Biochemist: The target is a YbaB/EbfC family DNA-binding protein from Lawsonella, with this sequence: MSKNIYRTADRTITITCADNGDLLGIELHGNLSPARLSAELCRLHAKALPQYEQPYSNREIDSVMARLSEPPTPALAEIYGALHDSMATLRKAGEDLQAHPSEGSTEAVTVTISGRGCLTSVECKDKAKKLTANELATSLLEAYQQAKTAAQTYSEQWRTQLTAALEEINPVRVTRA

The starting minibinder is: MEAEKLEKLREYLVELFESYITELTGYLSPEDLREIRKTVKKKFKEFFRRWEEVFEEERRRRR

Structure prediction before any mutation:
């Protein structure tokens, strides 16, 4: 995989990312306040993430859900209900996955990543003040890797729960003799 | 034409499920995406098979 490099204009922060946006390296130069470090590092990382287009609008999904709530005959009511519930389950699961933050910590820093794996905040603890720039960069990357591990654990649980929820949704054959 | 309206809705639902799975590309590994797609496709086939069974039973009763 190729590597991509992103820098602040004053070169106080340089990051190296994989093509998928995974943070591979951090270099810090000069003195940065904790607030500026958090804002600039998160901003740089956001630039590295690939863009994904949403193929359907929320309005289109709402329209389908409304149609599934109005079965054309009573004989189709349970099948339409199962389809409705499956769509609702997928929609909620996708929203939960996208919105789920994950955290990683060292003694010096706590970082938070979004559901897409993008850094959203960095908190510097008291011990961060005693670190060199290189030590702080190492600690940030370690915290990031811990956050990624937490996110992977969540996505495995999420997938298992979604699969189970979908398997429990069954259309019931409606028979009237 | 009720049968034609149901077929169009079925096709639209297939497109929406596939598009929704594609939306998750940025959040999941390829392995996880394959497993979710497999599960969704399985439910689609079961739902539409049962849909056709119910529709055929209704047509037979009205005759």
């Amino acid at each position: 995989m190729s590597k991509n490099i992103y820098r602040t204009a004053d070169r106080t922060i340089t990051i190296t990312c994989a093509d998928n946006g995974d943070l591979l390296g951090i270099e810090l130069h000069g003195n940065l306040s904790p607030a500026r470090l958090s804002a600039e590092l998160c901003r740089l990382h956001a630039k590295a993430l690939p863009q994904y287009e949403q193929p359907y609008s929320n309005r289109e999904i709402d329209s389908v859900m409304a149609r599934l709530s109005e079965p054309p005959t009573p004989a189709l009511a349970e099948i339409y209900g199962a389809l409705h519930d499956s769509m609702a389950t997928l929609r909620k699961a996708g929203e939960d996955l996208q919105a789920h933050p994950s955290e990683g910590s060292t003694e010096a820093v706590t970082v938070t990543i979004s559901g897409r794996g993008c850094l959203t905040s960095v908190e510097c603890k008291d011990k961060a003040k005693k670190l060199t720039a290189n030590e702080l960069a190492t600690s940030l990357l370690e915290a990031y890797q811990q956050a990624k591990t937490a996110a992977q654990t969540y996505s495995e649980q999420w997938r298992t729960q979604l699969t189970a929820a979908l398997e429990e949704i069954n259309p019931v054959r409606v028979t009237r003799a | 034409m009720e049968a034609e309206k149901l077929e169009k809705l079925r096709e639209y639902l297939v497109e929406l499920f596939e598009s929704y799975i594609t939306e998750l590309t940025g959040y999941l590994s390829p392995e996880d995406l394959r497993e979710i797609r497999k599960t969704v496709k399985k439910k689609f086939k079961e739902f539409f098979r049962r849909w056709e069974e119910v529709f055929e039973e209704e047509r037979r009763r009205r005759r």

Structural biologist: All the structures and binding outcomes we discuss are computed, not measured.

Biochemist: R61L replaces binder Arg61, which sits in helix 2 with no steady target contact. Is the predicted effect on affinity positive, negative, or null?

Structural biologist: Null, essentially. Leucine finds no lasting partner either, which probably explains it. The starting design remains the current lead.

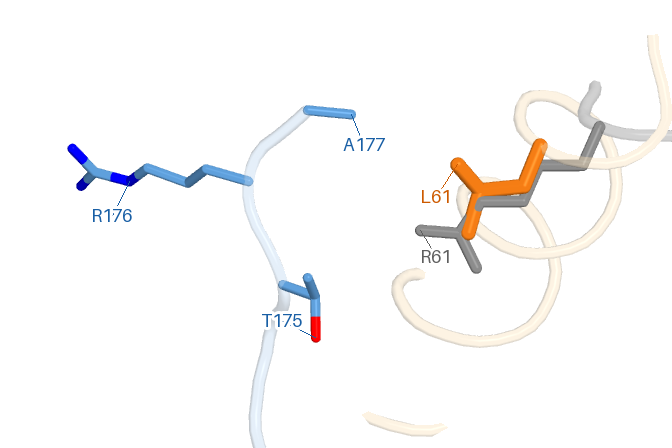
R61L near target Thr175, Arg176 and Ala177, with the old side chain gray, the new one orange and target residues blue. Here and below, any dashes link polar atoms that lie close in one sampled model; some don't hold up in repeat predictions, and the text doesn't count them.

Biochemist: In S19I/R50Y, binder Ser19 in helix 1 starts against target Pro55 and Tyr56, and Arg50 in helix 2 against target Pro171. Would predicted binding stay the same?

Structural biologist: No, it would decrease. The variant has no reliable pose, so its contacts can't explain why. Either new side chain may fit poorly.

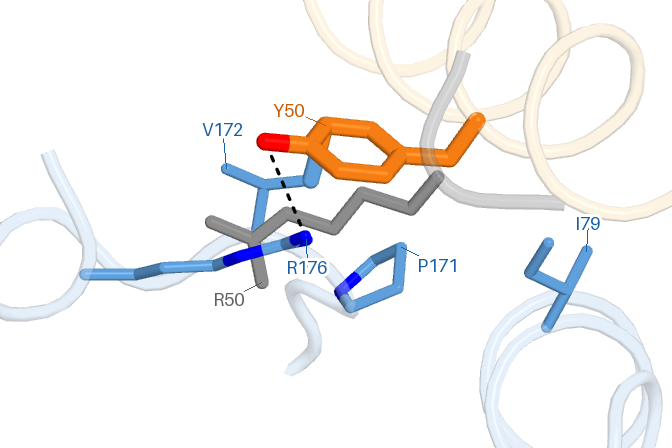
R50Y with target Ile79, Pro171, Val172 and Arg176.

Biochemist: Binder Leu9, in helix 1, rests on target Tyr80. Is L9I a predicted improvement over the current lead?

Structural biologist: No, it's a large step backward, with no trustworthy placement on the target. Isoleucine is similarly hydrophobic but branches closer to the backbone, so I infer that shape matters here.

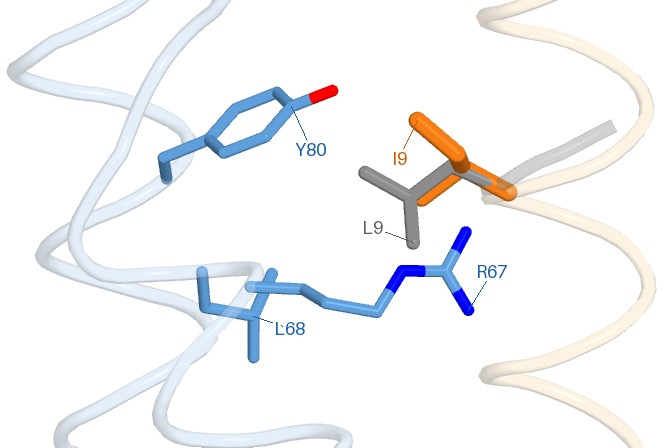
L9I with target Arg67, Leu68 and Tyr80.

Biochemist: L9H/L28N changes that leucine along with Leu28, in the binder's loop, which lies against target Leu97 and Trp158. Harmful or helpful in the predictions?

Structural biologist: Harmful, apparently. His9 only grazes Tyr80, Asn28 has no stable contact, and binder Tyr27, Lys43 and Glu58 lose some packing. Polar side chains probably cover these hydrophobic patches poorly, though I can't apportion the loss.

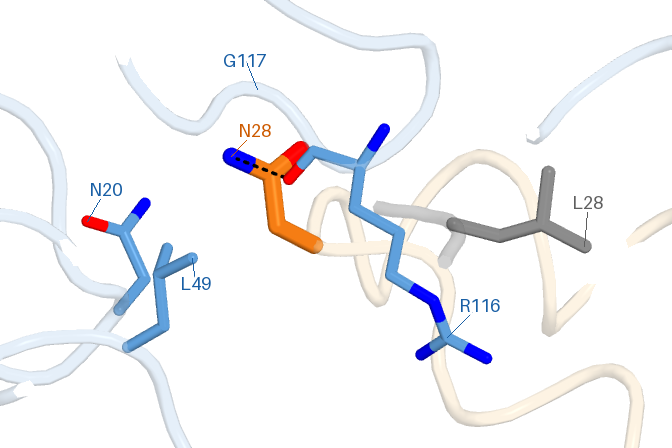
L28N with target Asn20, Leu49, Arg116 and Gly117, the old binder laid onto the new pose.

Biochemist: Now L16H/D32E. Binder Leu16 in helix 1 touches target Tyr56, Val64 and Met87, while Asp32 in helix 2 forms a salt bridge with target Arg159. What is the predicted effect?

Structural biologist: Strongly negative, and no dependable pose emerges. Glutamate preserves the charge, so I suspect the polar histidine among hydrophobic neighbors, but neither mutation is isolated.

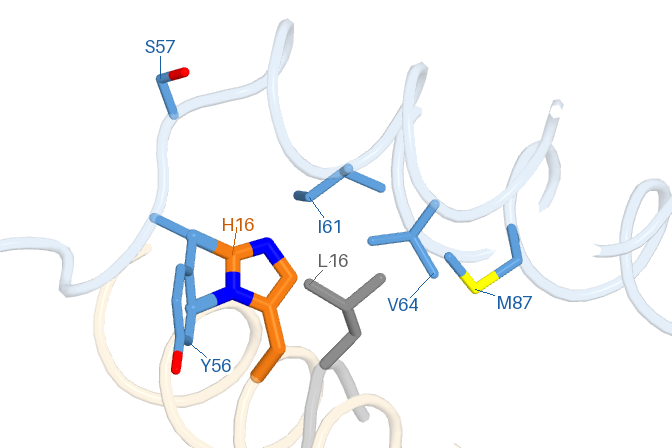
L16H with target Tyr56, Ser57, Ile61, Val64 and Met87.

Biochemist: S19E/V54N alters binder Ser19, beside target Pro55 and Tyr56, and Val54 in helix 2, which contacts target Ala75, Leu76 and Ile79. Would predicted binding hold steady?

Structural biologist: No, it would fall sharply. How this variant sits is uncertain. Asparagine may suit that nonpolar patch badly, although the charge at 19 could also contribute.

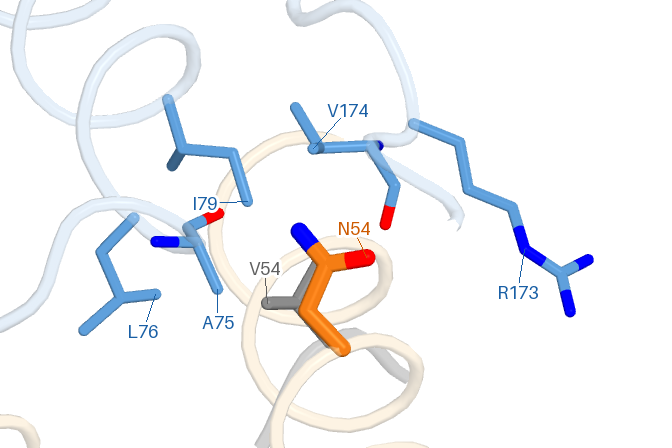
V54N with target Ala75, Leu76, Ile79, Arg173 and Val174, the variant laid onto the earlier design's pose.

Biochemist: Binder Leu6 in helix 1 meets target Leu76 and Tyr80, and Ile36 in helix 2 meets target Arg159 and Leu162. Is L6M/I36Y expected to improve on the current lead?

Structural biologist: No, it's a step backward. Met6 makes no consistent contact, and Tyr36 keeps Leu162 but trades Arg159 for target Leu90. Binder Phe44 gains target Met87, while Arg50 and Trp51 lose contacts. The larger ring may shift helix 2, or the lost packing at 6 may matter.

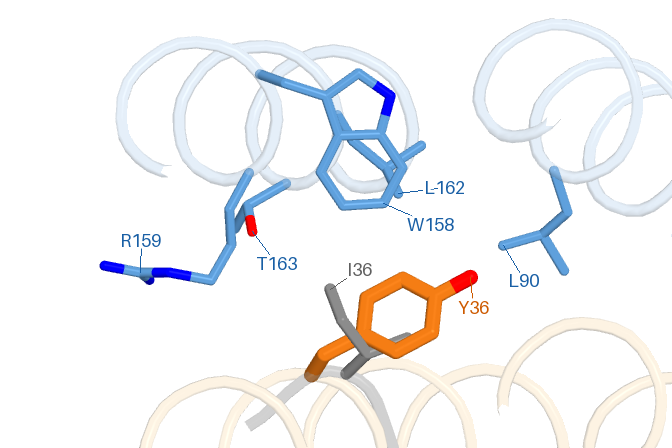
I36Y with target Leu90, Trp158, Arg159, Leu162 and Thr163.

Biochemist: D32S replaces the binder aspartate that pairs with target Arg159. Is it predicted to be harmful or helpful?

Structural biologist: Neither, apparently. Serine just brushes Arg159, so the salt bridge seems dispensable, perhaps because water competes for both charges. The current lead is unchanged.

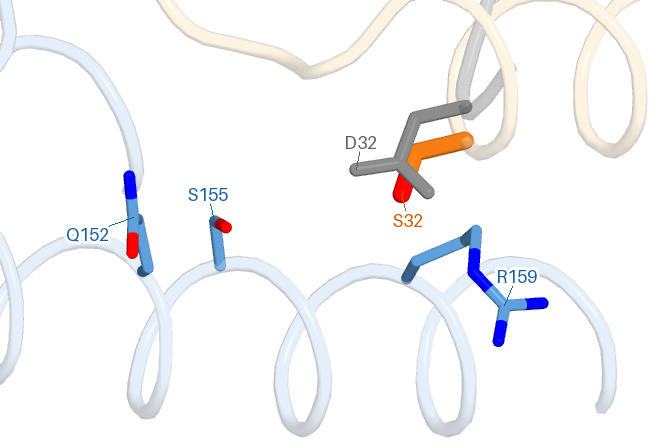
D32S with target Gln152, Ser155 and Arg159.

Biochemist: Binder Tyr12, in helix 1, leans on target Tyr56 and Val64. Is the computed effect of Y12E positive, negative, or null?

Structural biologist: Positive, and this becomes the current lead. Glu12 gives up that packing for a salt bridge with target Arg67, which plausibly drives the gain. Binder Phe44 also picks up target Leu83, but it does so in the neutral R61L and D32S variants too.

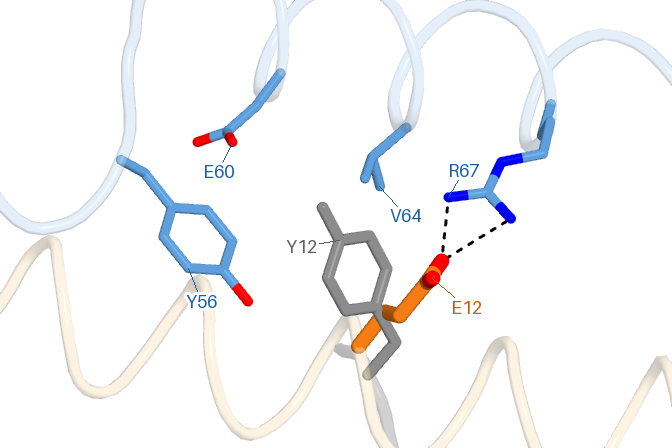
Y12E with target Tyr56, Glu60, Val64 and Arg67.

Biochemist: Binder Glu23 in helix 1 touches target Gln54, and Val54 covers target Ala75, Leu76 and Ile79. If E23Q/V54Y were the only difference from the current lead, would predicted binding remain the same?

Structural biologist: Yes, about the same, so it isn't kept. Gln23 hydrogen-bonds to target Gln54 and reaches Pro55. Tyr54 retains Ala75 and Leu76, exchanging Ile79 for target Val174. The patch seems to accept a larger ring, though opposing effects could cancel.

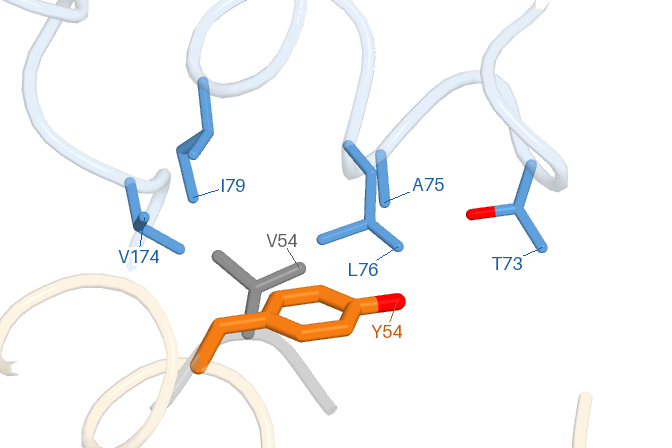
V54Y with target Thr73, Ala75, Leu76, Ile79 and Val174.

Biochemist: D32S comes up again, now alongside Glu12, replacing the binder's salt-bridge partner for target Arg159. Is it a predicted improvement?

Structural biologist: No, it's on par, and Asp32 stays. This time serine hydrogen-bonds to Arg159. Once more, a negative charge seems optional here.

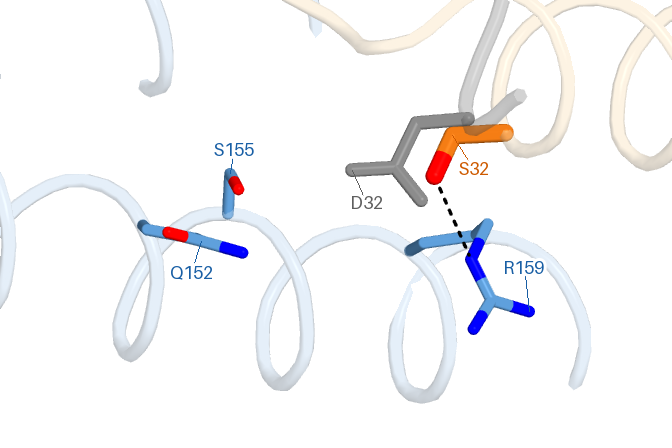
D32S with target Gln152, Ser155 and Arg159.

Biochemist: E12M/S19K changes binder Glu12, paired with target Arg67, and Ser19, against target Pro55 and Tyr56. Do the predictions call it harmful or helpful?

Structural biologist: Harmful, apparently. Met12 touches Arg67 but cannot form a salt bridge, and Lys19 keeps only Tyr56. That fits the charge pair being useful, although lysine may share the blame.

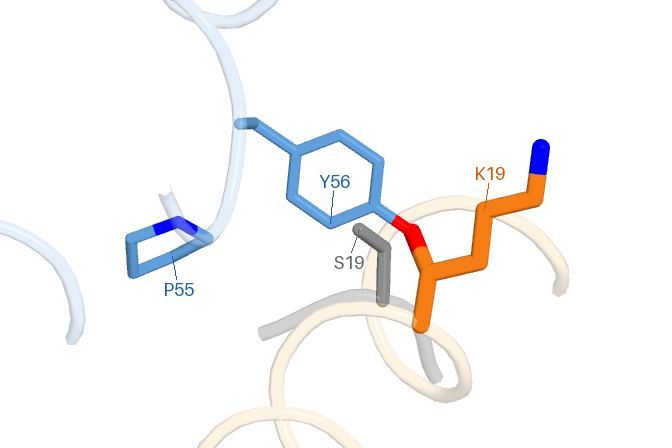
S19K with target Pro55 and Tyr56.

Biochemist: Next is R50M/W51M, in helix 2. In the current lead, binder Arg50 touches target Ile79, and Trp51 spans target Leu76, Ile79, Tyr80 and Leu83. What is the expected effect on affinity?

Structural biologist: Positive, so both mutations join the current lead. Met50 contacts Ile79 and Pro171, and Met51 keeps the tryptophan's partners. Binder Phe48 gains Leu83, while Val54 loses Ile79. Flexible, uncharged side chains may settle better onto this hydrophobic surface, but neither earns the credit alone.

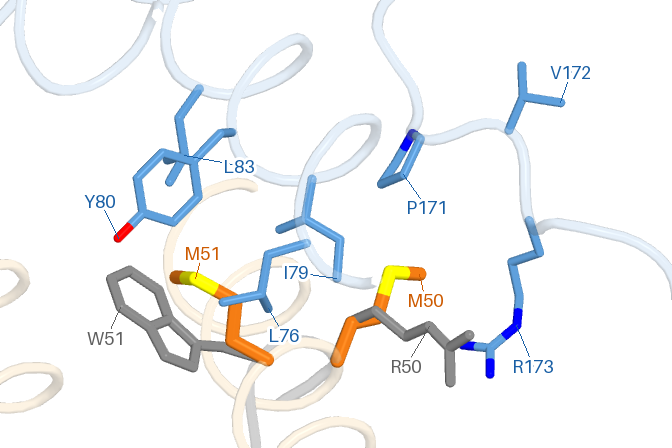
R50M/W51M with target Leu76, Ile79, Tyr80, Leu83 and Pro171.

Biochemist: Also in helix 2, binder Lys43 hydrogen-bonds to target Asn170 and the backbone of Leu166, Glu167 and Ile169, while Phe48 rests on target Leu83. Would K43E/F48M leave predicted binding unchanged?

Structural biologist: No, it would drop greatly. Glu43 still bonds to Asn170, but loses the backbone bonds and sits near the like-charged Glu167. Met48 has no persistent contact, and binder Phe44 loses Leu83 and Met87. Lysine can donate hydrogen bonds to backbone carbonyls and glutamate cannot, a likely cause, though the lost packing may matter too.

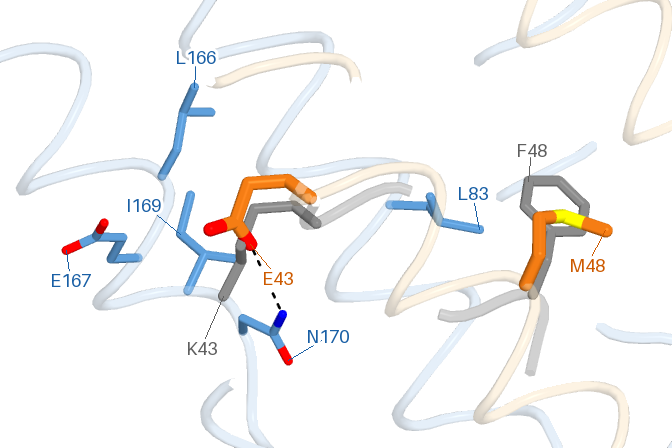
K43E/F48M with target Leu83, Leu166, Glu167, Ile169 and Asn170.

Biochemist: Binder Phe17 in helix 1 now contacts target Leu90, and Phe47 in helix 2 contacts target Ala82, Leu83 and Pro171. Is F17L/F47L a predicted improvement?

Structural biologist: Yes, an improvement, and it becomes the current lead. Leu47 keeps the same partners, while Leu17 only skims target Met87 and Leu90. Elsewhere, binder Leu13 gains target Val64 and Asp32 bonds to Ser155, but Ile36 and Thr39 lose some packing. Smaller side chains may let the helices seat better, though the contacts don't clearly explain the gain.

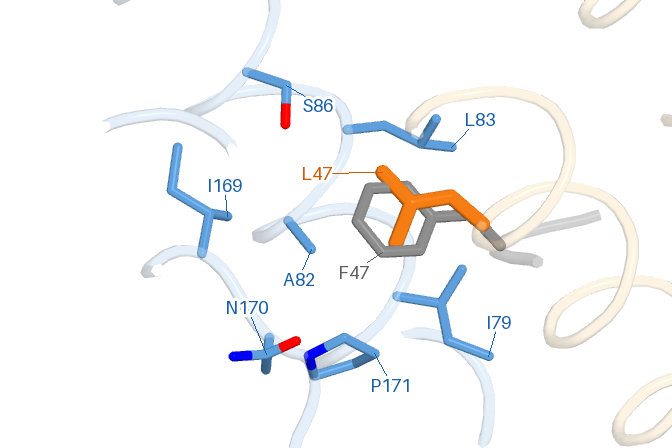
F47L with target Ala82, Leu83, Ser86 and Pro171.

Biochemist: S19T changes only binder Ser19, next to target Pro55 and Tyr56. Is it expected to harm or help?

Structural biologist: Neither, apparently, so serine stays. Thr19 keeps Tyr56 but not Pro55. A small hydroxyl side chain seems tolerated; the bulkier replacements all came with another mutation, so their own effects remain unclear.

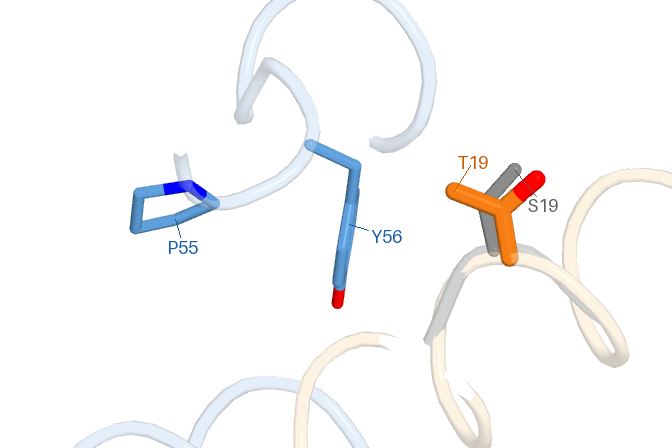
S19T with target Pro55 and Tyr56.

Biochemist: Which design comes out best overall?

Structural biologist: The one carrying Y12E/F17L/F47L/R50M/W51M. It has a confidently modelled interface and is predicted to bind far better than the start. Its sequence is: MEAEKLEKLREELVELLESYITELTGYLSPEDLREIRKTVKKKFKELFRMMEEVFEEERRRRR

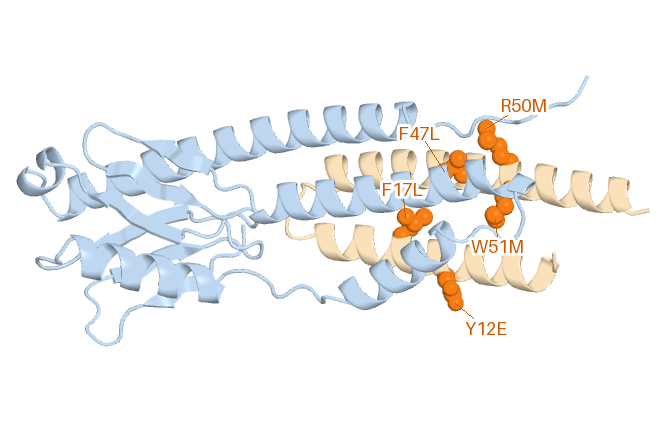
The final complex, with the target pale blue, the binder pale orange and side chains that differ from the start as orange spheres.

Biochemist: So what does this target want from a binder?

Structural biologist: The predictions favor broad hydrophobic coverage with some well-placed charges. In helix 1, binder Leu9 covers target Leu68 and Tyr80, Leu13 and Leu16 cover target Val64 and Met87, and Tyr20 lies on target Leu90 and bonds to its backbone. In the loop, binder Tyr27 and Leu28 meet target Leu97, with Leu28 also on Trp158.

In helix 2, binder Phe44, Leu47, Phe48, Met50, Met51 and Val54 cover the target surface around Ile79, Leu83 and Pro171. Bigger is not necessarily better: the predictions prefer leucines at binder positions 17 and 47, and methionines at 50 and 51, each judged as a pair. They also favor glutamate at 12, facing target Arg67, and lysine at 43, addressing the target backbone at Leu166 and Ile169. Binder positions 32 and 61 appear more forgiving, and 19 accepts serine or threonine.

The clearest thing to avoid is isoleucine at binder position 9. With less certainty, because they come in pairs, the predictions also discourage polar replacements for Leu9, Leu16, Leu28 and Val54, bulky residues at 19 and 36, and a negative charge at 43 beside target Glu167.